# Swapping residues in a nanobody against NADPH-dependent 7-cyano-7-deazaguanine reductase

The starting design is a 116-residue nanobody (VHH) that sits against a strand and its flanking loops near the N-terminus of the target, NADPH-dependent 7-cyano-7-deazaguanine reductase from *Wolinella succinogenes*.

Target sequence: MRYGEMEVKNFNPEEIEVWPNRNDRHYTIKITLPEFSCLCPRSGYPDYATVYIEYVPSSLVVELKAIKLYINSFRDRHVSHEDSANEIYDLLYKKLSPKELYLKMDFNPRGNVHTIIEIDSKKN

Starting nanobody: QLQLVESGGGLVQAGGSMRLSCAASGSISDEMMGWHRQAPGKQRELVAAILGGGTYYDDSVKGRFTISRDNTKNTVYLQMNSLKVEDTAVYYCARSLYGINRWDYWGQGTQVTVSS

Computed backbone of the complex, before any changes:
Amino acid sequence: MRYGEMEVKNFNPEEIEVWPNRNDRHYTIKITLPEFSCLCPRSGYPDYATVYIEYVPSSLVVELKAIKLYINSFRDRHVSHEDSANEIYDLLYKKLSPKELYLKMDFNPRGNVHTIIEIDSKKN
Amino acid sequence: QLQLVESGGGLVQAGGSMRLSCAASGSISDEMMGWHRQAPGKQRELVAAILGGGTYYDDSVKGRFTISRDNTKNTVYLQMNSLKVEDTAVYYCARSLYGINRWDYWGQGTQVTVSS
């Protein structure tokens, strides 16, 4: 059995493991996940990206394995670049209630197109 | 087996205060503990959680409720101030090994009724 494959298939985003923040100072958590993939809704071909997450926690922090499993759960999903980014942002914002949240998805070039999606709570 | 026993519930007037206690049968140091409530006809919902010095509160209770614990007594508390009729519910003490979105040990619950 390949490591992590069973946990990805059984992952429930609504049960993402988050914990009380035990620190009362201001700080930024920066997470890079270089192995995001999903399937193109039109062609079915895989799309690959690096996901950058930066947040300033309020009361909650996300467990690192949980965020990895969540990101990897998109592997067999048929979803556009824009929709995957917005879905990830919305879930993280809902589950963390952070002071600040920034998401960047840097999709590998495909067909001479390079797509970068950025969503920043400070610009809303 | 971990056992959780709540106490301190009862009837209170709106605007009043009440303190709930949850006695654990074993050590709860370094474990996430929390309080949930279930109002009539509603789903059970997380009210507050504590892990070490970190706390979390539902928006509906922020500034009014305080979760705390005494590790020497293996007890978790919920201080409830400025109570409202909508706080009426059965309050459950719980423990989680999986973060605030999944709870695995539950007490029997204690009724809190807030009258107008």
């Amino acid at each position: 059995m390949r490591y992590g494959e069973m946990e990805v298939k059984n992952f429930n985003p609504e049960e993402i493991e988050v914990w009380p923040n035990r620190n009362d100072r201001h700080y930024t958590i920066k997470i890079t996940l270089p192995e995001f993939s999903c399937l193109c809704p039109r062609s079915g071909y895989p799309d690959y990206a690096t996901v950058y997450i930066e947040y300033v926690p309020s009361s909650l922090v996300v467990e690192l394995k949980a965020i990895k499993l969540y990101i990897n759960s998109f592997r067999d999903r048929h979803v556009s670049h824009e929709d995957s980014a917005n879905e990830i942002y919305d879930l993280l914002y809902k589950k963390l209630s952070p002071k600040e949240l920034y998401l960047k998805m840097d999709f590998n070039p495909r067909g001479n197109v390079h797509t970068i999606i950025e969503i920043d709570s400070k610009k809303n | 087996q971990l056992q959780l026993v709540e106490s301190g519930g009862g009837l209170v007037q709106a605007g009043g205060s009440m303190r709930l206690s949850c006695a654990a049968s074993g050590s709860i140091s370094d474990e996430m503990m929390g309080w949930h409530r279930q109002a009539p006809g509603k789903q059970r919902e997380l009210v507050a959680a504590i892990l070490g010095g970190g706390t979390y509160y539902d928006d509906s209770v922020k500034g009014r409720f305080t979760i705390s614990r005494d590790n020497t007594k293996n007890t978790v508390y919920l201080q409830m101030n400025s109570l409202k009729v909508e706080d009426t519910a059965v309050y459950y003490c719980a423990r989680s090994l999986y973060g605030i979105n999944r709870w695995d040990y539950w007490g029997q619950g204690t009724q809190v009724t807030v009258s107008s």

Numbering runs sequentially along each chain and follows no antibody scheme. The binder's Met32 (CDR1) and Leu51 (CDR2) both rest on target Trp19 and Pro20, with Leu51 also reaching target Arg22. Binder Tyr56 leans on target Leu60. In CDR3, Ile100 makes a backbone-to-backbone hydrogen bond with target Val18 and nestles against target Val18 and Leu60. Its neighbour Asn101 lies against target Glu15 and hydrogen bonds to the backbone of target Ile16.

All structures and effects described here are computed, and none has been confirmed by experiment. Each mutant is compared with the parent sequence, meaning the best design up to that point.

## p.Gly53Gln

The CDR2 swap p.Gly53Gln is predicted to leave binding about the same. Gly53 only grazes target Arg22, and the much longer glutamine finds no lasting partner. Binder Ile100 picks up a contact with target Pro20, with no evident benefit. The starting design remains the parent sequence.

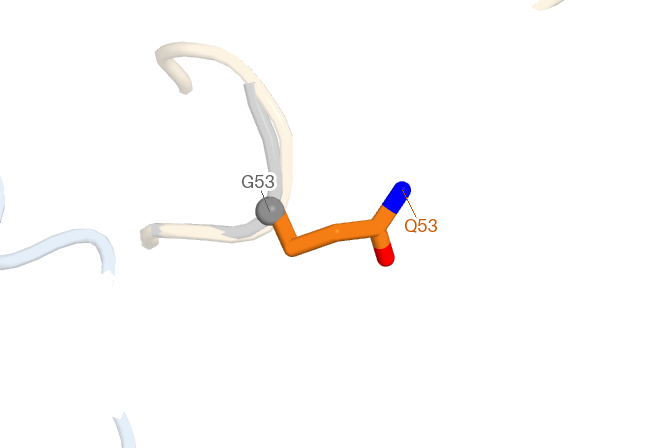
Close-up of p.Gly53Gln with the old side chain gray and the new one orange; target residues, blue in these close-ups, are too distant to be drawn here. These views use one predicted model apiece and draw its polar contacts as dashes; only those that persist from model to model count as bonds in the text.

## p.Ile100Leu

In CDR3, p.Ile100Leu is predicted to weaken binding. Leucine keeps both the backbone hydrogen bond and the packing with target Val18, but loses target Leu60. It adds a backbone hydrogen bond to target Glu17, while binder Tyr98 settles against Glu17 and binder Asn101 gains hydrogen bonds with target Glu15 and Glu17.

The extra contacts do not compensate. A reasonable inference is that isoleucine's branching fits this hydrophobic spot better, and that exposed hydrogen bonds, which compete with water, repay little. Ile100 stays.

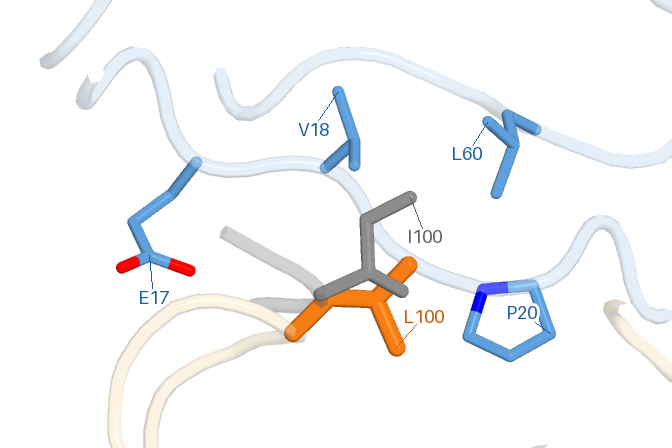
Close-up of p.Ile100Leu with target Glu17, Val18, Pro20 and Leu60.

## p.Gly52Lys

With p.Gly52Lys, predicted binding weakens sharply. Gly52 sits just within reach of target Arg22, whereas the mutant cannot be placed reliably on the target. Lysine might crowd the site, repel the arginine or disturb a turn that needs glycine, and the contacts cannot separate these possibilities. The swap is dropped.

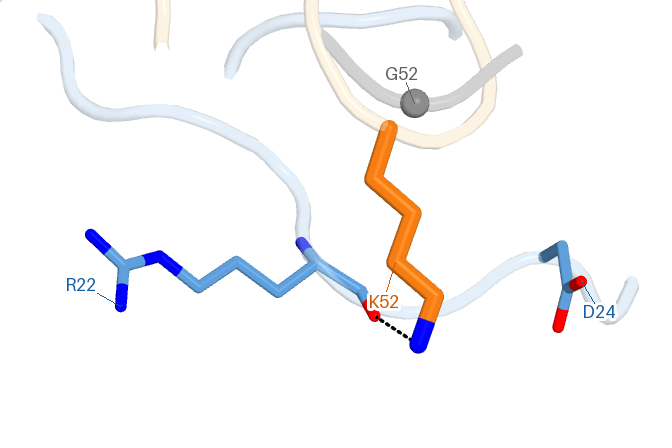
The p.Gly52Lys site with target Arg22 and Asp24, the old binder laid onto the new pose.

## p.Gly53Ser and p.Leu97Lys

Together, p.Gly53Ser and p.Leu97Lys are predicted to strengthen binding. Where glycine only brushed target Arg22, Ser53 hydrogen bonds to that residue's backbone. Lys97, like the leucine before it, stays at the fringe of target Glu17 and Trp19.

The new hydrogen bond is the visible change, although a positive charge near the target's glutamates could also help. Neither swap is tested alone, so the credit cannot be divided. Both enter the parent sequence.

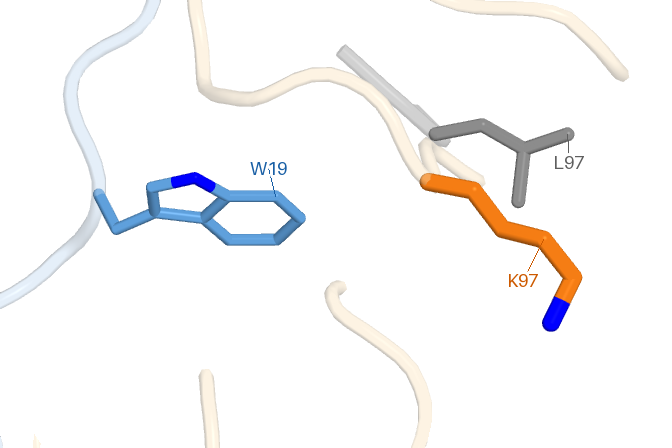
Close-up of p.Leu97Lys beside target Trp19.

## p.Leu51Tyr

Predicted binding hardly moves with p.Leu51Tyr. Tyrosine covers target Trp19, Pro20 and Arg22, just as leucine does. The site apparently has room for an aromatic ring, but the larger side chain reaches no new partner. The parent sequence keeps Leu51.

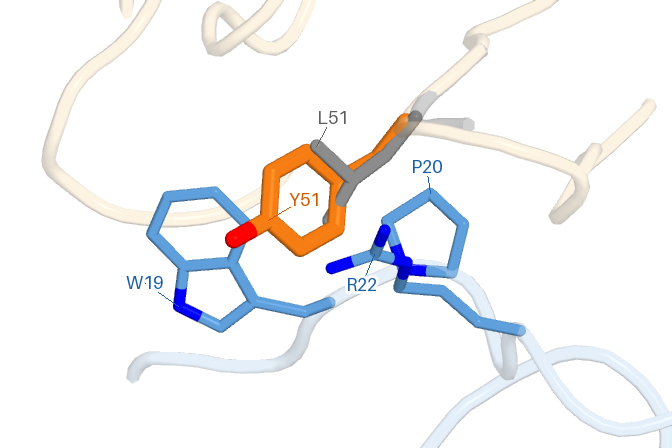
The p.Leu51Tyr swap with target Trp19, Pro20 and Arg22.

## p.Tyr98Arg

The p.Tyr98Arg mutant is expected to bind about as well as the parent sequence. Both side chains only skim target Glu17 and Trp19. Further along CDR3, Arg102 forms a salt bridge with target Glu15 while Asn101 loses its packing there, which may be an even trade. Tyr98 is retained.

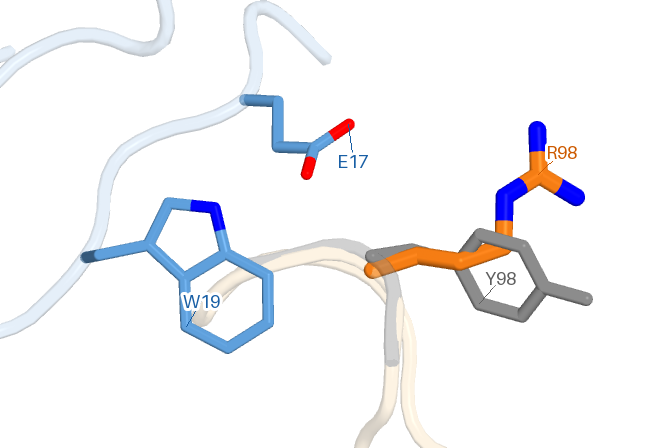
Close-up of p.Tyr98Arg with target Glu17 and Trp19.

## p.Tyr98Asp

At the same position, p.Tyr98Asp is predicted to weaken binding. The contacts match those of the arginine mutant: a marginal approach to target Glu17 and Trp19, with binder Arg102 gaining and Asn101 losing a contact with target Glu15. Contacts alone therefore do not explain the difference. Charge may, since aspartate brings a carboxylate near an already acidic stretch of the target. The swap is not kept.

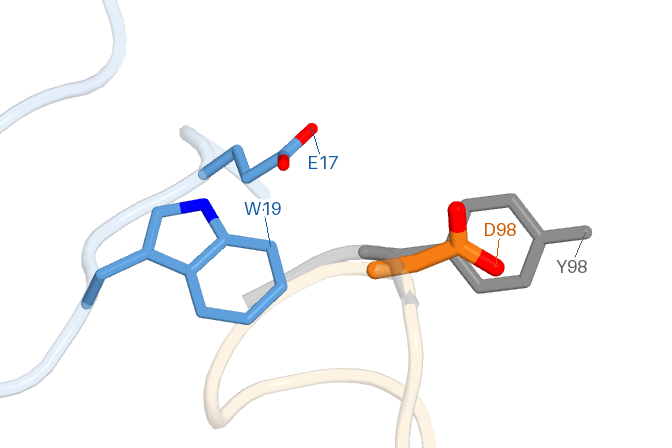
Close-up of p.Tyr98Asp with target Glu17 and Trp19.

## p.Leu51Asp and p.Gly99Met

Combining p.Leu51Asp with p.Gly99Met is predicted to weaken binding greatly. In the parent sequence, Leu51 lies across target Trp19, Pro20 and Arg22, and Gly99 passes lightly over target Glu17, Val18 and Trp19. The mutant has no dependable bound arrangement.

Aspartate puts a charge where leucine and tyrosine both offer nonpolar surface, and methionine adds bulk next to the backbone pairing made by binder Ile100. Either or both could be responsible, and neither is carried forward.

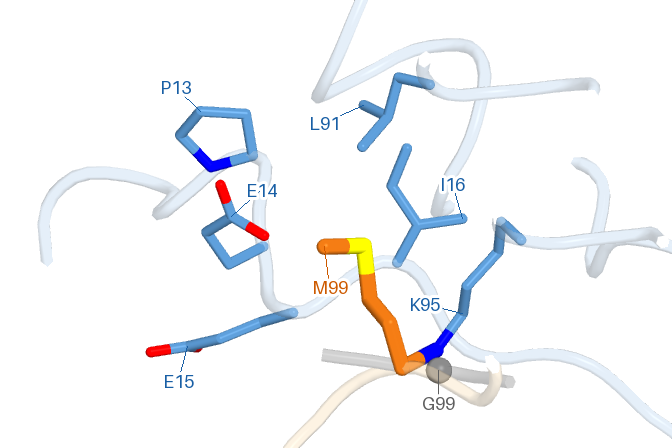
The p.Gly99Met site with target Pro13, Glu14, Glu15, Ile16, Leu91 and Lys95, the old binder laid onto the new pose.

## p.Leu51Tyr and p.Tyr98Arg

Pairing p.Leu51Tyr with p.Tyr98Arg leaves modelled binding essentially unchanged. Tyr51 keeps leucine's partners, Arg98 now forms a salt bridge with target Glu17, and binder Arg102 forms one with target Glu15. Surface salt bridges often give back little more than the cost of stripping water from the charges, which may be the case here. The parent sequence stands.

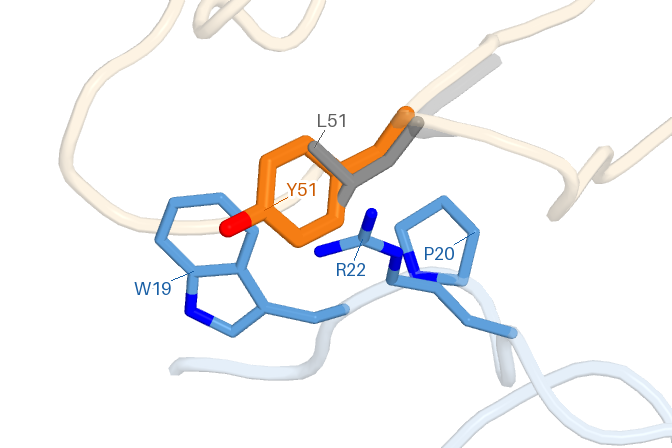
Close-up of p.Leu51Tyr in the double mutant, with target Trp19, Pro20 and Arg22.

## p.Tyr98Ile

A large weakening of binding is predicted for p.Tyr98Ile. Isoleucine presses on target Glu17, which tyrosine scarcely reached, and the backbones of binder Gly99, Ile100 and Asn101 hydrogen bond to that glutamate. Meanwhile binder Met32 loses target Trp19, and Ile100 loses target Leu60.

The β-branched residue may reshape CDR3 around Glu17 at the expense of hydrophobic packing, much as p.Ile100Leu traded the Leu60 contact for polar ones. Tyr98 stays.

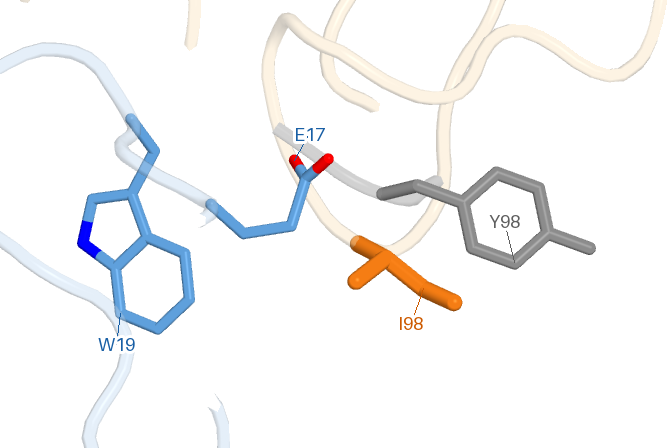
The p.Tyr98Ile swap with target Glu17 and Trp19.

## p.Met32Phe

In CDR1, p.Met32Phe is predicted to weaken binding severely. Methionine fits against target Trp19 and Pro20, but with phenylalanine no convincing complex emerges. The rigid ring is probably too bulky for a space that a flexible chain can occupy. The swap is discarded.

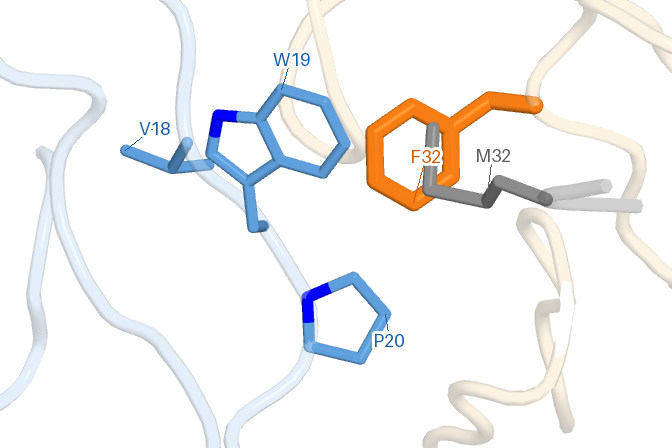
Close-up of p.Met32Phe with target Val18, Trp19 and Pro20.

## p.Ser53Asp

Computed binding is about the same after p.Ser53Asp. Serine's hydrogen bond to the backbone of target Arg22 disappears, and aspartate makes only a glancing contact with that residue. Loose attraction to the arginine might offset the loss, or the hydrogen bond may be worth little, which is another reason not to credit serine alone for the earlier gain. Ser53 remains.

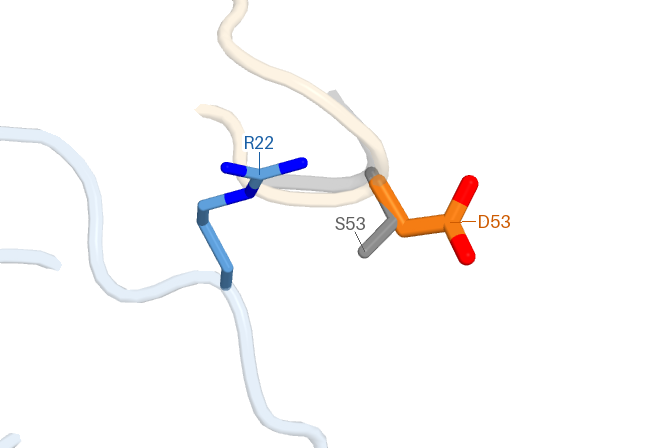
The p.Ser53Asp swap beside target Arg22.

## p.Met32Leu

The swap p.Met32Leu is predicted to strengthen binding. Leucine touches the same target residues as methionine, Trp19 and Pro20, so no new partner explains the gain. It may fit that surface more snugly, or give up less freedom of motion on binding. Leu32 joins Ser53 and Lys97 in the parent sequence.

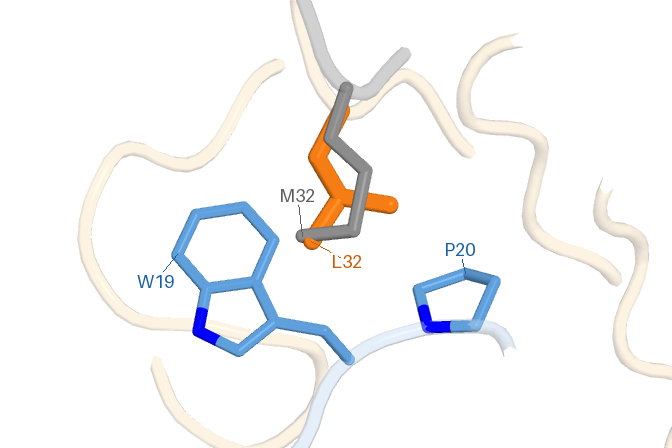
Close-up of p.Met32Leu with target Trp19 and Pro20.

## p.Leu32Asn

With p.Leu32Asn, binding is predicted to become far weaker. Leucine sits on target Trp19 and Pro20, while the mutant's position on the target is uncertain. Asparagine is close to leucine in size, so polarity is the likely problem: an amide is costly to bury against nonpolar rings. Leu32 is kept.

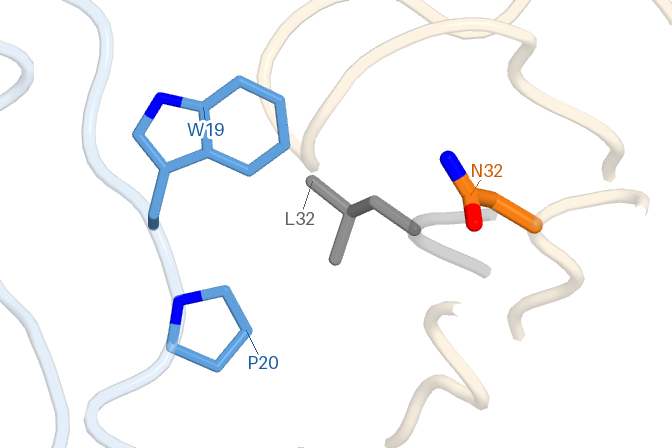
Close-up of p.Leu32Asn with target Trp19 and Pro20.

## p.Leu32Val and p.Tyr98Arg

No clear change in binding is predicted for p.Leu32Val with p.Tyr98Arg. Valine holds on to target Trp19 and Pro20, and Arg98 remains peripheral to target Glu17 and Trp19. Binder Tyr56 gains a contact with target Ser59. Binder Asn101 shifts its packing from target Glu15 to Glu17 and hydrogen bonds to the backbone of target Val18.

A smaller aliphatic residue thus seems acceptable at position 32, at least alongside Arg98. Neither swap is adopted.

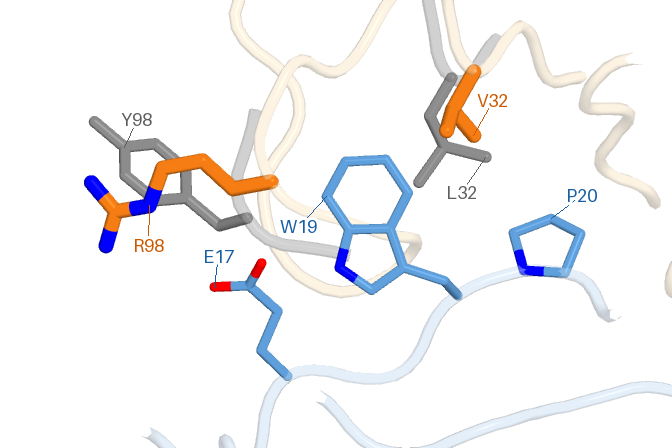
The p.Leu32Val and p.Tyr98Arg swaps with target Glu17, Trp19 and Pro20.

## p.Asn101Phe

Back in CDR3, p.Asn101Phe is predicted to strengthen binding. Phenylalanine gives up asparagine's hydrogen bond to the backbone of target Ile16, keeps the contact with target Glu15, and extends to target Val18 and to Lys95 on a target helix. Binder Arg102 also comes to rest against Glu15.

Glutamate and lysine have nonpolar stems beneath their charged tips. Together with the valine, these plausibly form a surface where a ring gains more than the hydrogen bond provided. Phe101 is carried forward.

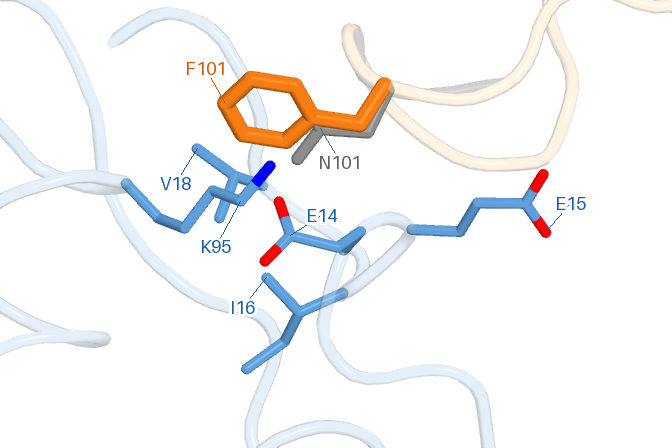
Close-up of p.Asn101Phe with target Glu14, Glu15, Ile16, Val18 and Lys95.

## The resulting design

The best design overall carries p.Met32Leu, p.Gly53Ser, p.Leu97Lys and p.Asn101Phe. It is predicted to bind much more strongly than the starting nanobody, and its interface is modelled with confidence.

Final sequence: QLQLVESGGGLVQAGGSMRLSCAASGSISDELMGWHRQAPGKQRELVAAILGSGTYYDDSVKGRFTISRDNTKNTVYLQMNSLKVEDTAVYYCARSKYGIFRWDYWGQGTQVTVSS

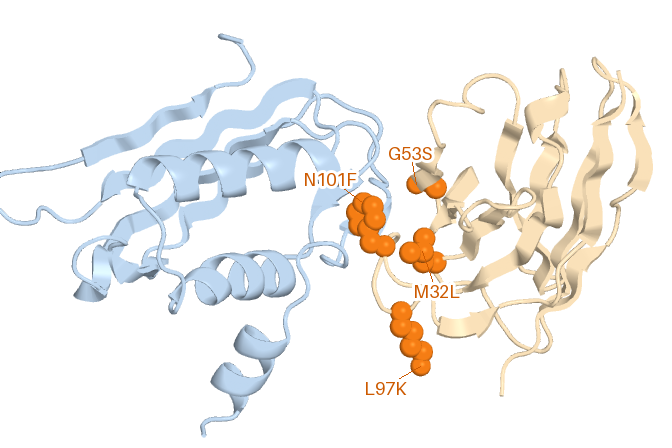
The whole final complex, with the target pale blue, the binder pale orange and the side chains that differ from the start as orange spheres.

## What this target wants from a binder

The predictions favor close nonpolar packing around target Val18, Trp19, Pro20 and Leu60. Binder position 32 does best with leucine, tolerates methionine and apparently valine, and fares badly with bulky phenylalanine or polar asparagine. Position 51 accepts leucine or tyrosine on the same patch. Ile100 pairs its backbone with target Val18 and, in the final design, lies against target Pro20 and Leu60, sharing the latter with binder Tyr56. At position 101, the predictions prefer an aromatic ring spanning target Glu15, Val18 and Lys95, with binder Arg102 alongside.

Around the binder's rim, Ser53 and Lys97 are favored as a pair, although position 53 looks permissive. Position 98 takes tyrosine or arginine. The changes to avoid are aspartate or isoleucine at 98, lysine in place of Gly52, and Asp51 combined with Met99. Extra salt bridges to the target's glutamates bring no clear predicted gain, and mutants that add hydrogen bonds to target Glu17 while Ile100 loses target Leu60 are predicted to bind more weakly.